Mutating a nanobody against an Emericellopsis thioesterase domain-containing protein

The target is a thioesterase domain-containing protein from Emericellopsis.

Target sequence: MTADTITHEARSHHLQAVRQRLISNAPLYNFLLSPSTIVRSSAGEVVLHLPLDACHVNSRGTVHGAVSSAIVDFSTGLAIASHDLRDTTGASVDMHVSYLGTAKVGDTLEIVATAEKVGGSMAFTNCKINRIDGDDRVPVSMGRHTKFVKIGQKKPEEKNQG

Starting nanobody, numbered sequentially along the chain: QVQLVESGGGLVQAEGSLRLSCLVSGDVPTVTDIGWYRQAPGKQREFVARITALGKITYADSVRGRFTISKDNSKKTLYLQMGSLQPEDTAVYYCRLLAERTYWGQGTQVTVSS

Backbone model:
Amino acid sequence: MTADTITHEARSHHLQAVRQRLISNAPLYNFLLSPSTIVRSSAGEVVLHLPLDACHVNSRGTVHGAVSSAIVDFSTGLAIASHDLRDTTGASVDMHVSYLGTAKVGDTLEIVATAEKVGGSMAFTNCKINRIDGDDRVPVSMGRHTKFVKIGQKKPEEKNQG
Amino acid sequence: QVQLVESGGGLVQAEGSLRLSCLVSGDVPTVTDIGWYRQAPGKQREFVARITALGKITYADSVRGRFTISKDNSKKTLYLQMGSLQPEDTAVYYCRLLAERTYWGQGTQVTVSS
Repeated sequence: MTADTITHEARSHHLQAVRQRLISNAPLYNFLLSPSTIVRSSAGEVVLHLPLDACHVNSRGTVHGAVSSAIVDFSTGLAIASHDLRDTTGASVDMHVSYLGTAKVGDTLEIVATAEKVGGSMAFTNCKINRIDGDDRVPVSMGRHTKFVKIGQKKPEEKNQG
Repeated sequence: QVQLVESGGGLVQAEGSLRLSCLVSGDVPTVTDIGWYRQAPGKQREFVARITALGKITYADSVRGRFTISKDNSKKTLYLQMGSLQPEDTAVYYCRLLAERTYWGQGTQVTVSS
């Protein structure tokens, strides 16, 4: 399927399946990100909400930088899958995360992941992580994630790599 | 499309109790969480308690052990049982439903006299 022929319903259904498989196959994702929900998607974009709880914060009660990195890893894979409904999302080449602000237990994060380019071998993605404050979105973290992907070359025995 | 109506606020003596209700009506979208926030005079609105779509309950540290959040899906109502109330709990209490958009009720005043 190409991005131009995919219905909203087909994309949404596929992304829920990919999300569930990623969570089920990785204890890290299960522990940190099983409370997340996909709230909307389009070709090459996925938006999630993550209600913050004790497992997401450091000793000062603010979101841990490693949690931001896990969110970038997880969500940008979903953004690649939203582009053309592929099942697997490739292997990380590099990831860069900037920590812009804070969030604490009781906040909910909005996570906007975008596949800026999905080529034959490489995908270039980004993620913006915001704290939801009424109608405002206050920056918490942002990331870029480059992944090695090959359309039609993934073997059945390969597990998702985030 | 979604409407939230709070009730149950009022004047209560310190150490007293109140139960707030939030009636949810209209076409409810996919919900991330529903909860209570409060705003005291001269302060920013602050988190009190919430229930996520998966049923996880979270409380602010300032109310843990004194307040209990619950919901009744058949009545489409969210509750906040407030016990051991202190003057610093005085605030307008707001029901909030988070989905793709944030929905707020109009608020209900709680005043705790010393």

Every structure and binding effect described here is computed rather than measured.

Trial 1. Binder D33, in CDR1, hydrogen-bonds to target T108. What does D33->H do?

Prediction: The mutant is predicted to bind worse, so the starting design stays. Its position on the target is uncertain, but a bulky ring may be a poor substitute for a carboxylate that accepts a hydrogen bond.

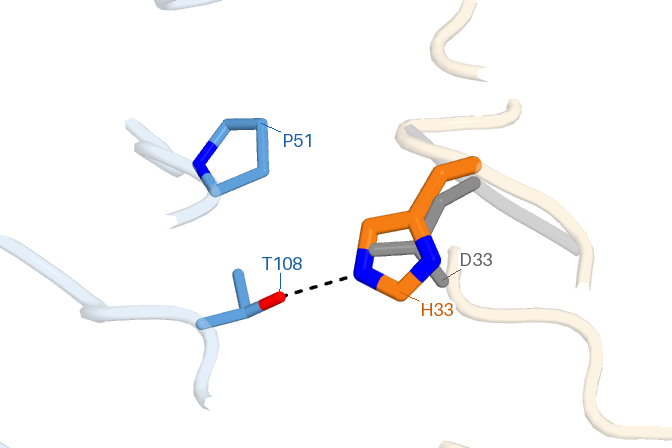
D33->H beside target P51 and T108, with the old side chain gray, the new one orange and target residues blue. In every panel, a dashed line is a polar contact in that particular model; a bond that most other predictions lack is treated as absent in the text.

Trial 2. In CDR2, binder T52 rests on target P51, and K56 forms a salt bridge with target D53. In CDR3, L98 lies against target H49, T108 and I132, while R101 has no lasting contact. What follows from T52->L, K56->R, L98->Q and R101->N together?

Prediction: Predicted binding is far weaker than at the start, and no reliable complex emerges. Making L98 polar may spoil its packing, but the four effects cannot be separated.

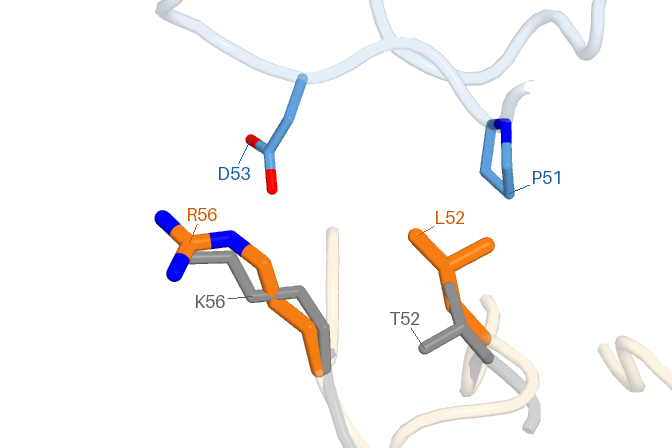
K56->R and T52->L, overlaid on the earlier pose, near target P51 and D53.

Trial 3. Binder L54, in CDR2, only grazes target loop residues S34 and P35. How does L54->N fare?

Prediction: The modelled interface improves, and this becomes the best design so far. N54 hydrogen-bonds to the backbone of target S34 and sits against P35. An amide probably suits this backbone better than leucine, whose side chain cannot hydrogen-bond. Meanwhile, binder T102 loses its bond to the backbone of target G134.

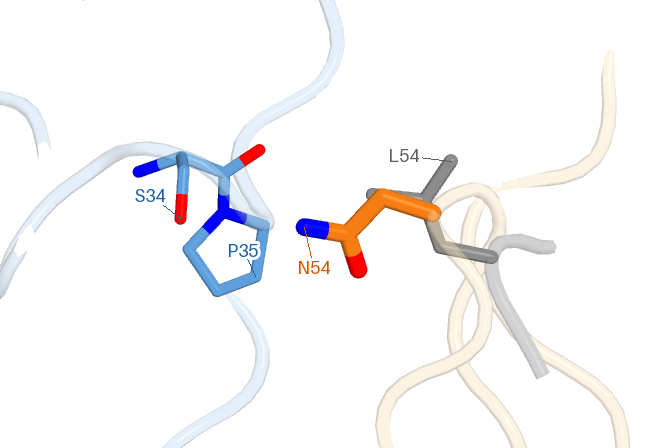
L54->N beside target S34 and P35.

Trial 4. Binder R50, in CDR2, leans on target P51 and hydrogen-bonds to the target backbone at L52, G106 and D107. T58, also in CDR2, touches and hydrogen-bonds to target D53, while N54 and L98 make the contacts already described. What about R50->W, N54->S, T58->D and L98->K?

Prediction: By the score, this variant is far inferior to the best design so far, and it cannot be placed confidently. Possible causes include losing the arginine's bonds and putting a negative charge beside target D53.

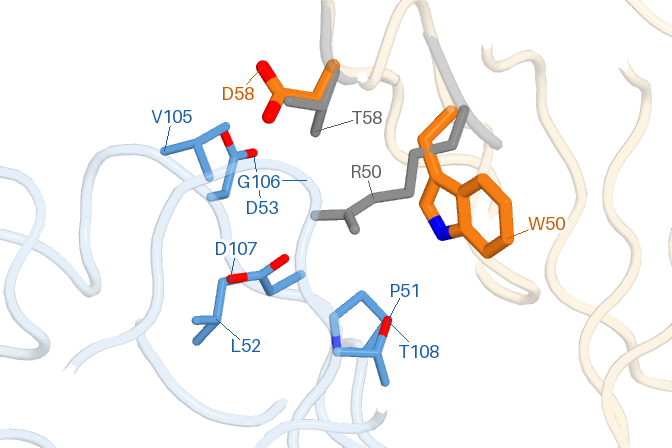
R50->W and T58->D, overlaid on the earlier pose, near target P51 to D53 and V105 to T108.

Trial 5. What if R50->F alone replaces the binder arginine that bonds to target L52, G106 and D107?

Prediction: The design is predicted to bind far worse, with no dependable placement. Phenylalanine's side chain cannot donate hydrogen bonds, which suggests that the arginine's hold on the target backbone anchors the interface.

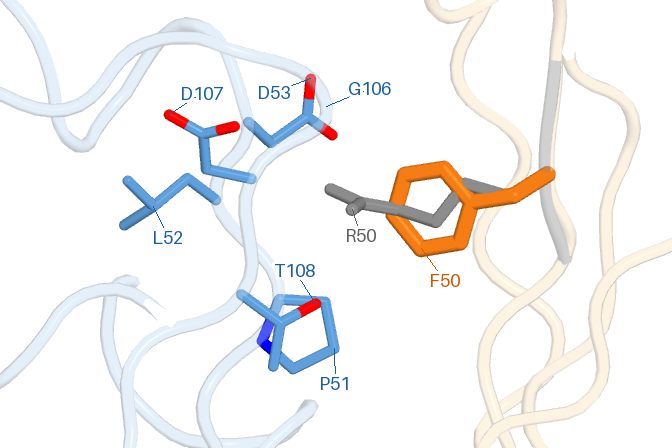
R50->F, overlaid on the earlier pose, near target P51 to D53 and G106 to T108.

Trial 6. Binder T58 hydrogen-bonds to target D53. What is the effect of T58->R?

Prediction: Predicted binding is much weaker, and the arrangement of the complex is unclear. Although arginine could pair with aspartate, it may be too long for this spot.

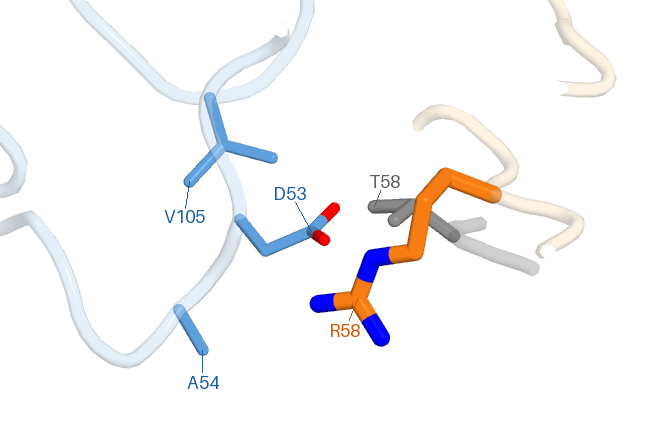
T58->R near target D53, A54 and V105.

Trial 7. Binder V31, in CDR1, just brushes target T37. What happens with V31->D?

Prediction: The modelled interface deteriorates sharply, leaving no trustworthy pose. So faint a contact does not explain this; valine may instead support the shape of its own loop.

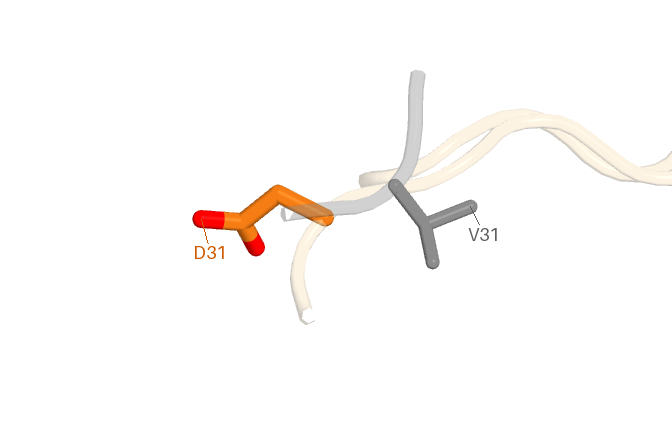
V31->D, with no target residue close enough to be drawn.

Trial 8. Binder N54 bonds to the backbone of target S34 and rests on P35. How does N54->D compare?

Prediction: It is inferior by the score. D54 only skims those residues, and binder A99, in CDR3, loses its backbone hydrogen bond to target H49. Aspartate has asparagine's shape but is charged and lacks its donor group, which this site probably favors.

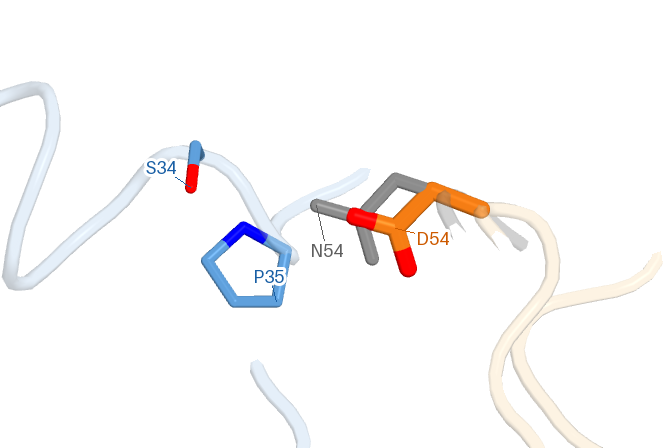
N54->D beside target S34 and P35.

Trial 9. Binder T32, in CDR1, lies against target H49 and P51 and, like A99, hydrogen-bonds to H49. R50 holds the target backbone, and L98 covers target H49, T108 and I132. What comes of T32->D, R50->S, L98->A and A99->S?

Prediction: This combination is predicted to bind much worse, and its contacts cannot be assigned. Shortening R50 and L98 plausibly removes central bonds and packing, though no single mutation can be blamed.

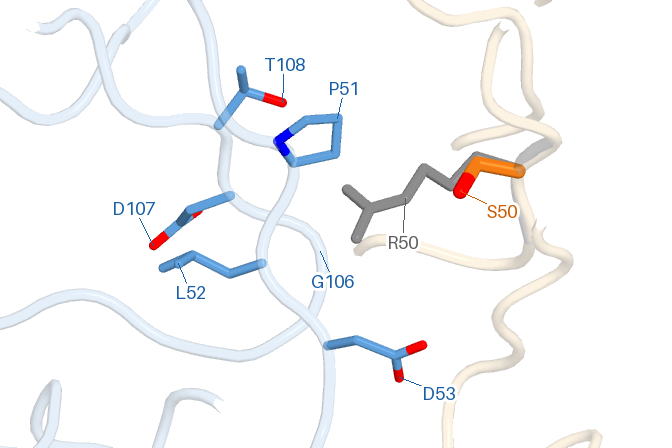
R50->S, overlaid on the earlier pose, near target P51 to D53 and G106 to T108.

Trial 10. Binder T30, in CDR1, lightly touches target T37. What if T30->I joins R50->T, T58->D and L98->Y, at positions facing target P51, D53 and H49, respectively?

Prediction: The result is far inferior by the score, with no convincing fit to the target. Losing R50 may be enough to account for it, so the other mutations remain hard to judge.

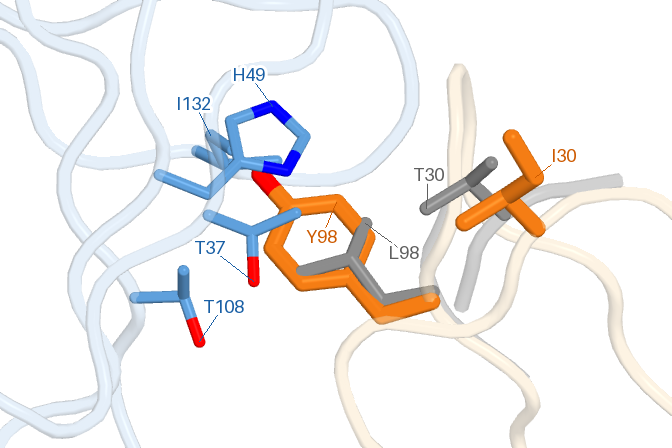
L98->Y and T30->I, overlaid on the earlier pose, near target T37, H49, T108 and I132.

Trial 11. Given binder T30's marginal contact with target T37, what does T30->N do?

Prediction: Predicted binding is stronger, and N30 joins N54 in the best design so far. N30 brushes target helix residue Q16 and strand residues T37, I38 and V39, while binder framework residue Y37 loses a hydrogen bond to the backbone of target G106. The longer reach may help, but such light contacts do not clearly explain the gain.

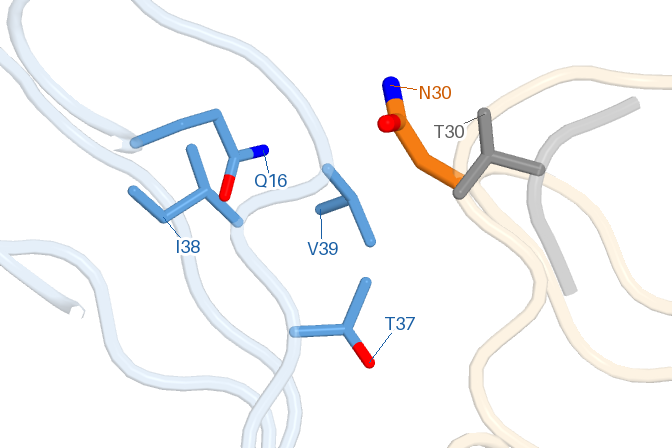
T30->N near target Q16, T37, I38 and V39.

Trial 12. Binder D33 now only grazes target P51 and T108. T52 meets target P51, T58 bonds to target D53, and L98 sits on target H49, T108 and I132. How do D33->W, T52->I, T58->W and L98->H fare?

Prediction: The modelled interface deteriorates greatly, and the binder's orientation is unresolved. Two tryptophans may crowd the site, though their effects are not isolated.

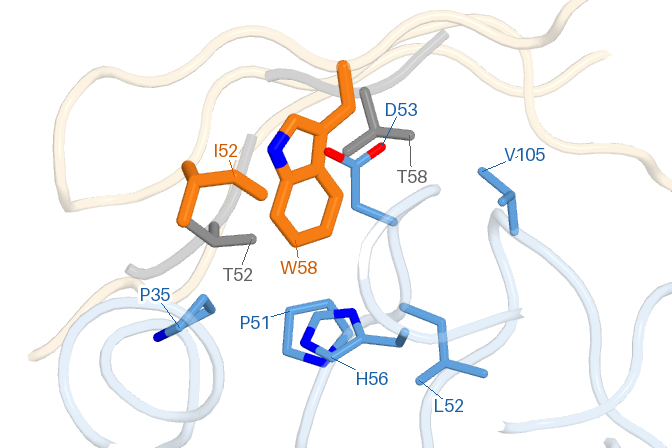
T58->W and T52->I near target P35, P51, L52, D53, H56 and V105.

Trial 13. Binder T52 rests on target P51. What does T52->F bring?

Prediction: The mutant is predicted to bind far worse. F52 spreads across target P35, P51 and D53, but binder N54 loses its bond to the target S34 backbone, and binder T58 its bond to target D53. In this setting, the ring seems to gain packing by disturbing its neighbors.

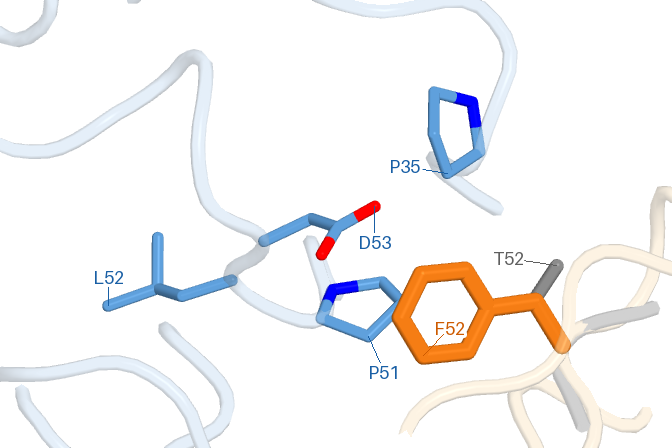
T52->F near target P35, P51, L52 and D53.

Trial 14. Binder T58 both presses against target D53 and hydrogen-bonds to it. What changes with T58->S?

Prediction: Predicted binding is weaker. S58 keeps the hydrogen bond but loses the packing, probably because serine lacks threonine's methyl group.

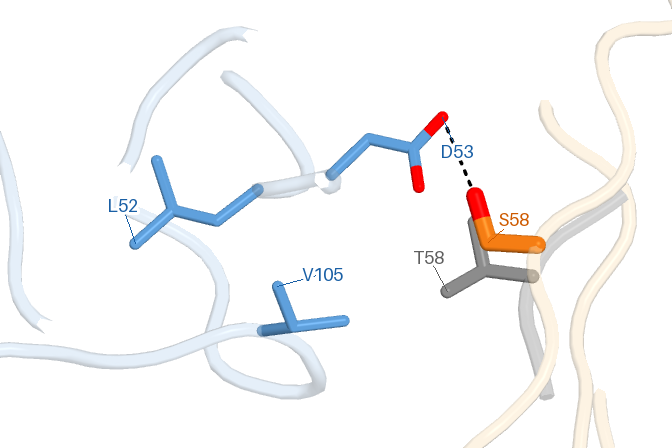
T58->S near target L52, D53 and V105.

Trial 15. Binder D33 skims target P51 and T108, and T52 rests on target P51. I57, in CDR2, brushes target D53, to which T58 bonds. What results from D33->E, T52->F, I57->L and T58->S?

Prediction: The combination is superior by the score, and all four mutations are kept. E33 hydrogen-bonds to target T108, F52 covers target P35, P51 and D53, and S58 bonds to target D53, which L57 still only brushes. Binder N54 trades its bond to the target S34 backbone for packing against that residue. T52->F and T58->S each score worse alone, so context matters. Serine may make room for the ring, or glutamate may reach T108 more easily, but neither explanation is isolated.

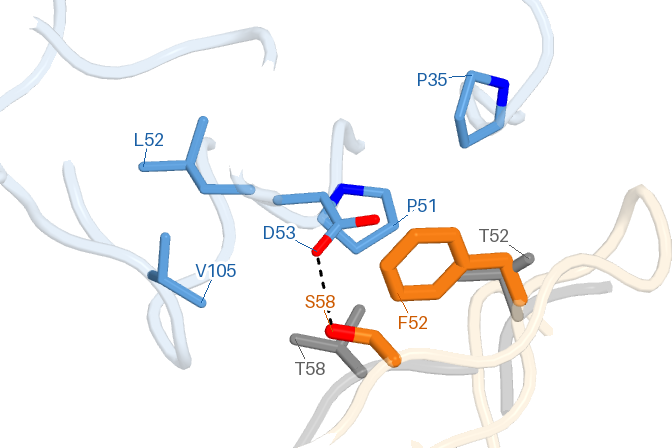
T52->F and T58->S near target P35, P51, L52, D53 and V105.

The best design overall comes from trial 15 and carries T30->N, D33->E, T52->F, L54->N, I57->L and T58->S. It is predicted to bind far better than the start, and its interface is modelled with confidence.

Final sequence: QVQLVESGGGLVQAEGSLRLSCLVSGDVPNVTEIGWYRQAPGKQREFVARIFANGKLSYADSVRGRFTISKDNSKKTLYLQMGSLQPEDTAVYYCRLLAERTYWGQGTQVTVSS

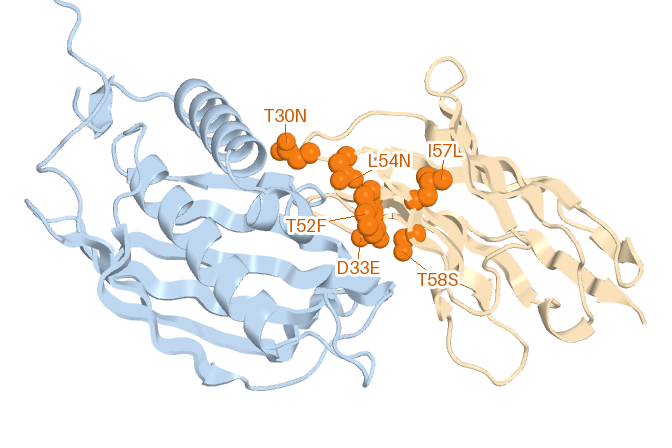
The whole final complex, with the target pale blue, the binder pale orange and side chains that differ from the start as orange spheres.

What does this target want from a binder?

The predictions favor arginine at binder position 50, bonding to target T108 and the backbone of L52, G106 and D107. They also favor keeping L98 against target H49, T108 and I132, although it is never changed alone. Other retained contacts complete the site: binder T32 and A99 bond to target H49, framework Y37 and F47 meet target G106, and binder E100 forms a salt bridge with target R40.

Around these, the predictions favor asparagine at 30 against target I38 and V39, an acidic side chain at 33 for target T108, a neutral amide at 54 for target S34 and P35, and a small hydroxyl side chain at 58 for target D53. F52 and S58 are favored only in the combination with E33 and L57. The predictions argue against replacing R50, putting aspartate at 31 or 54, or placing a bulky side chain at 33 or 58.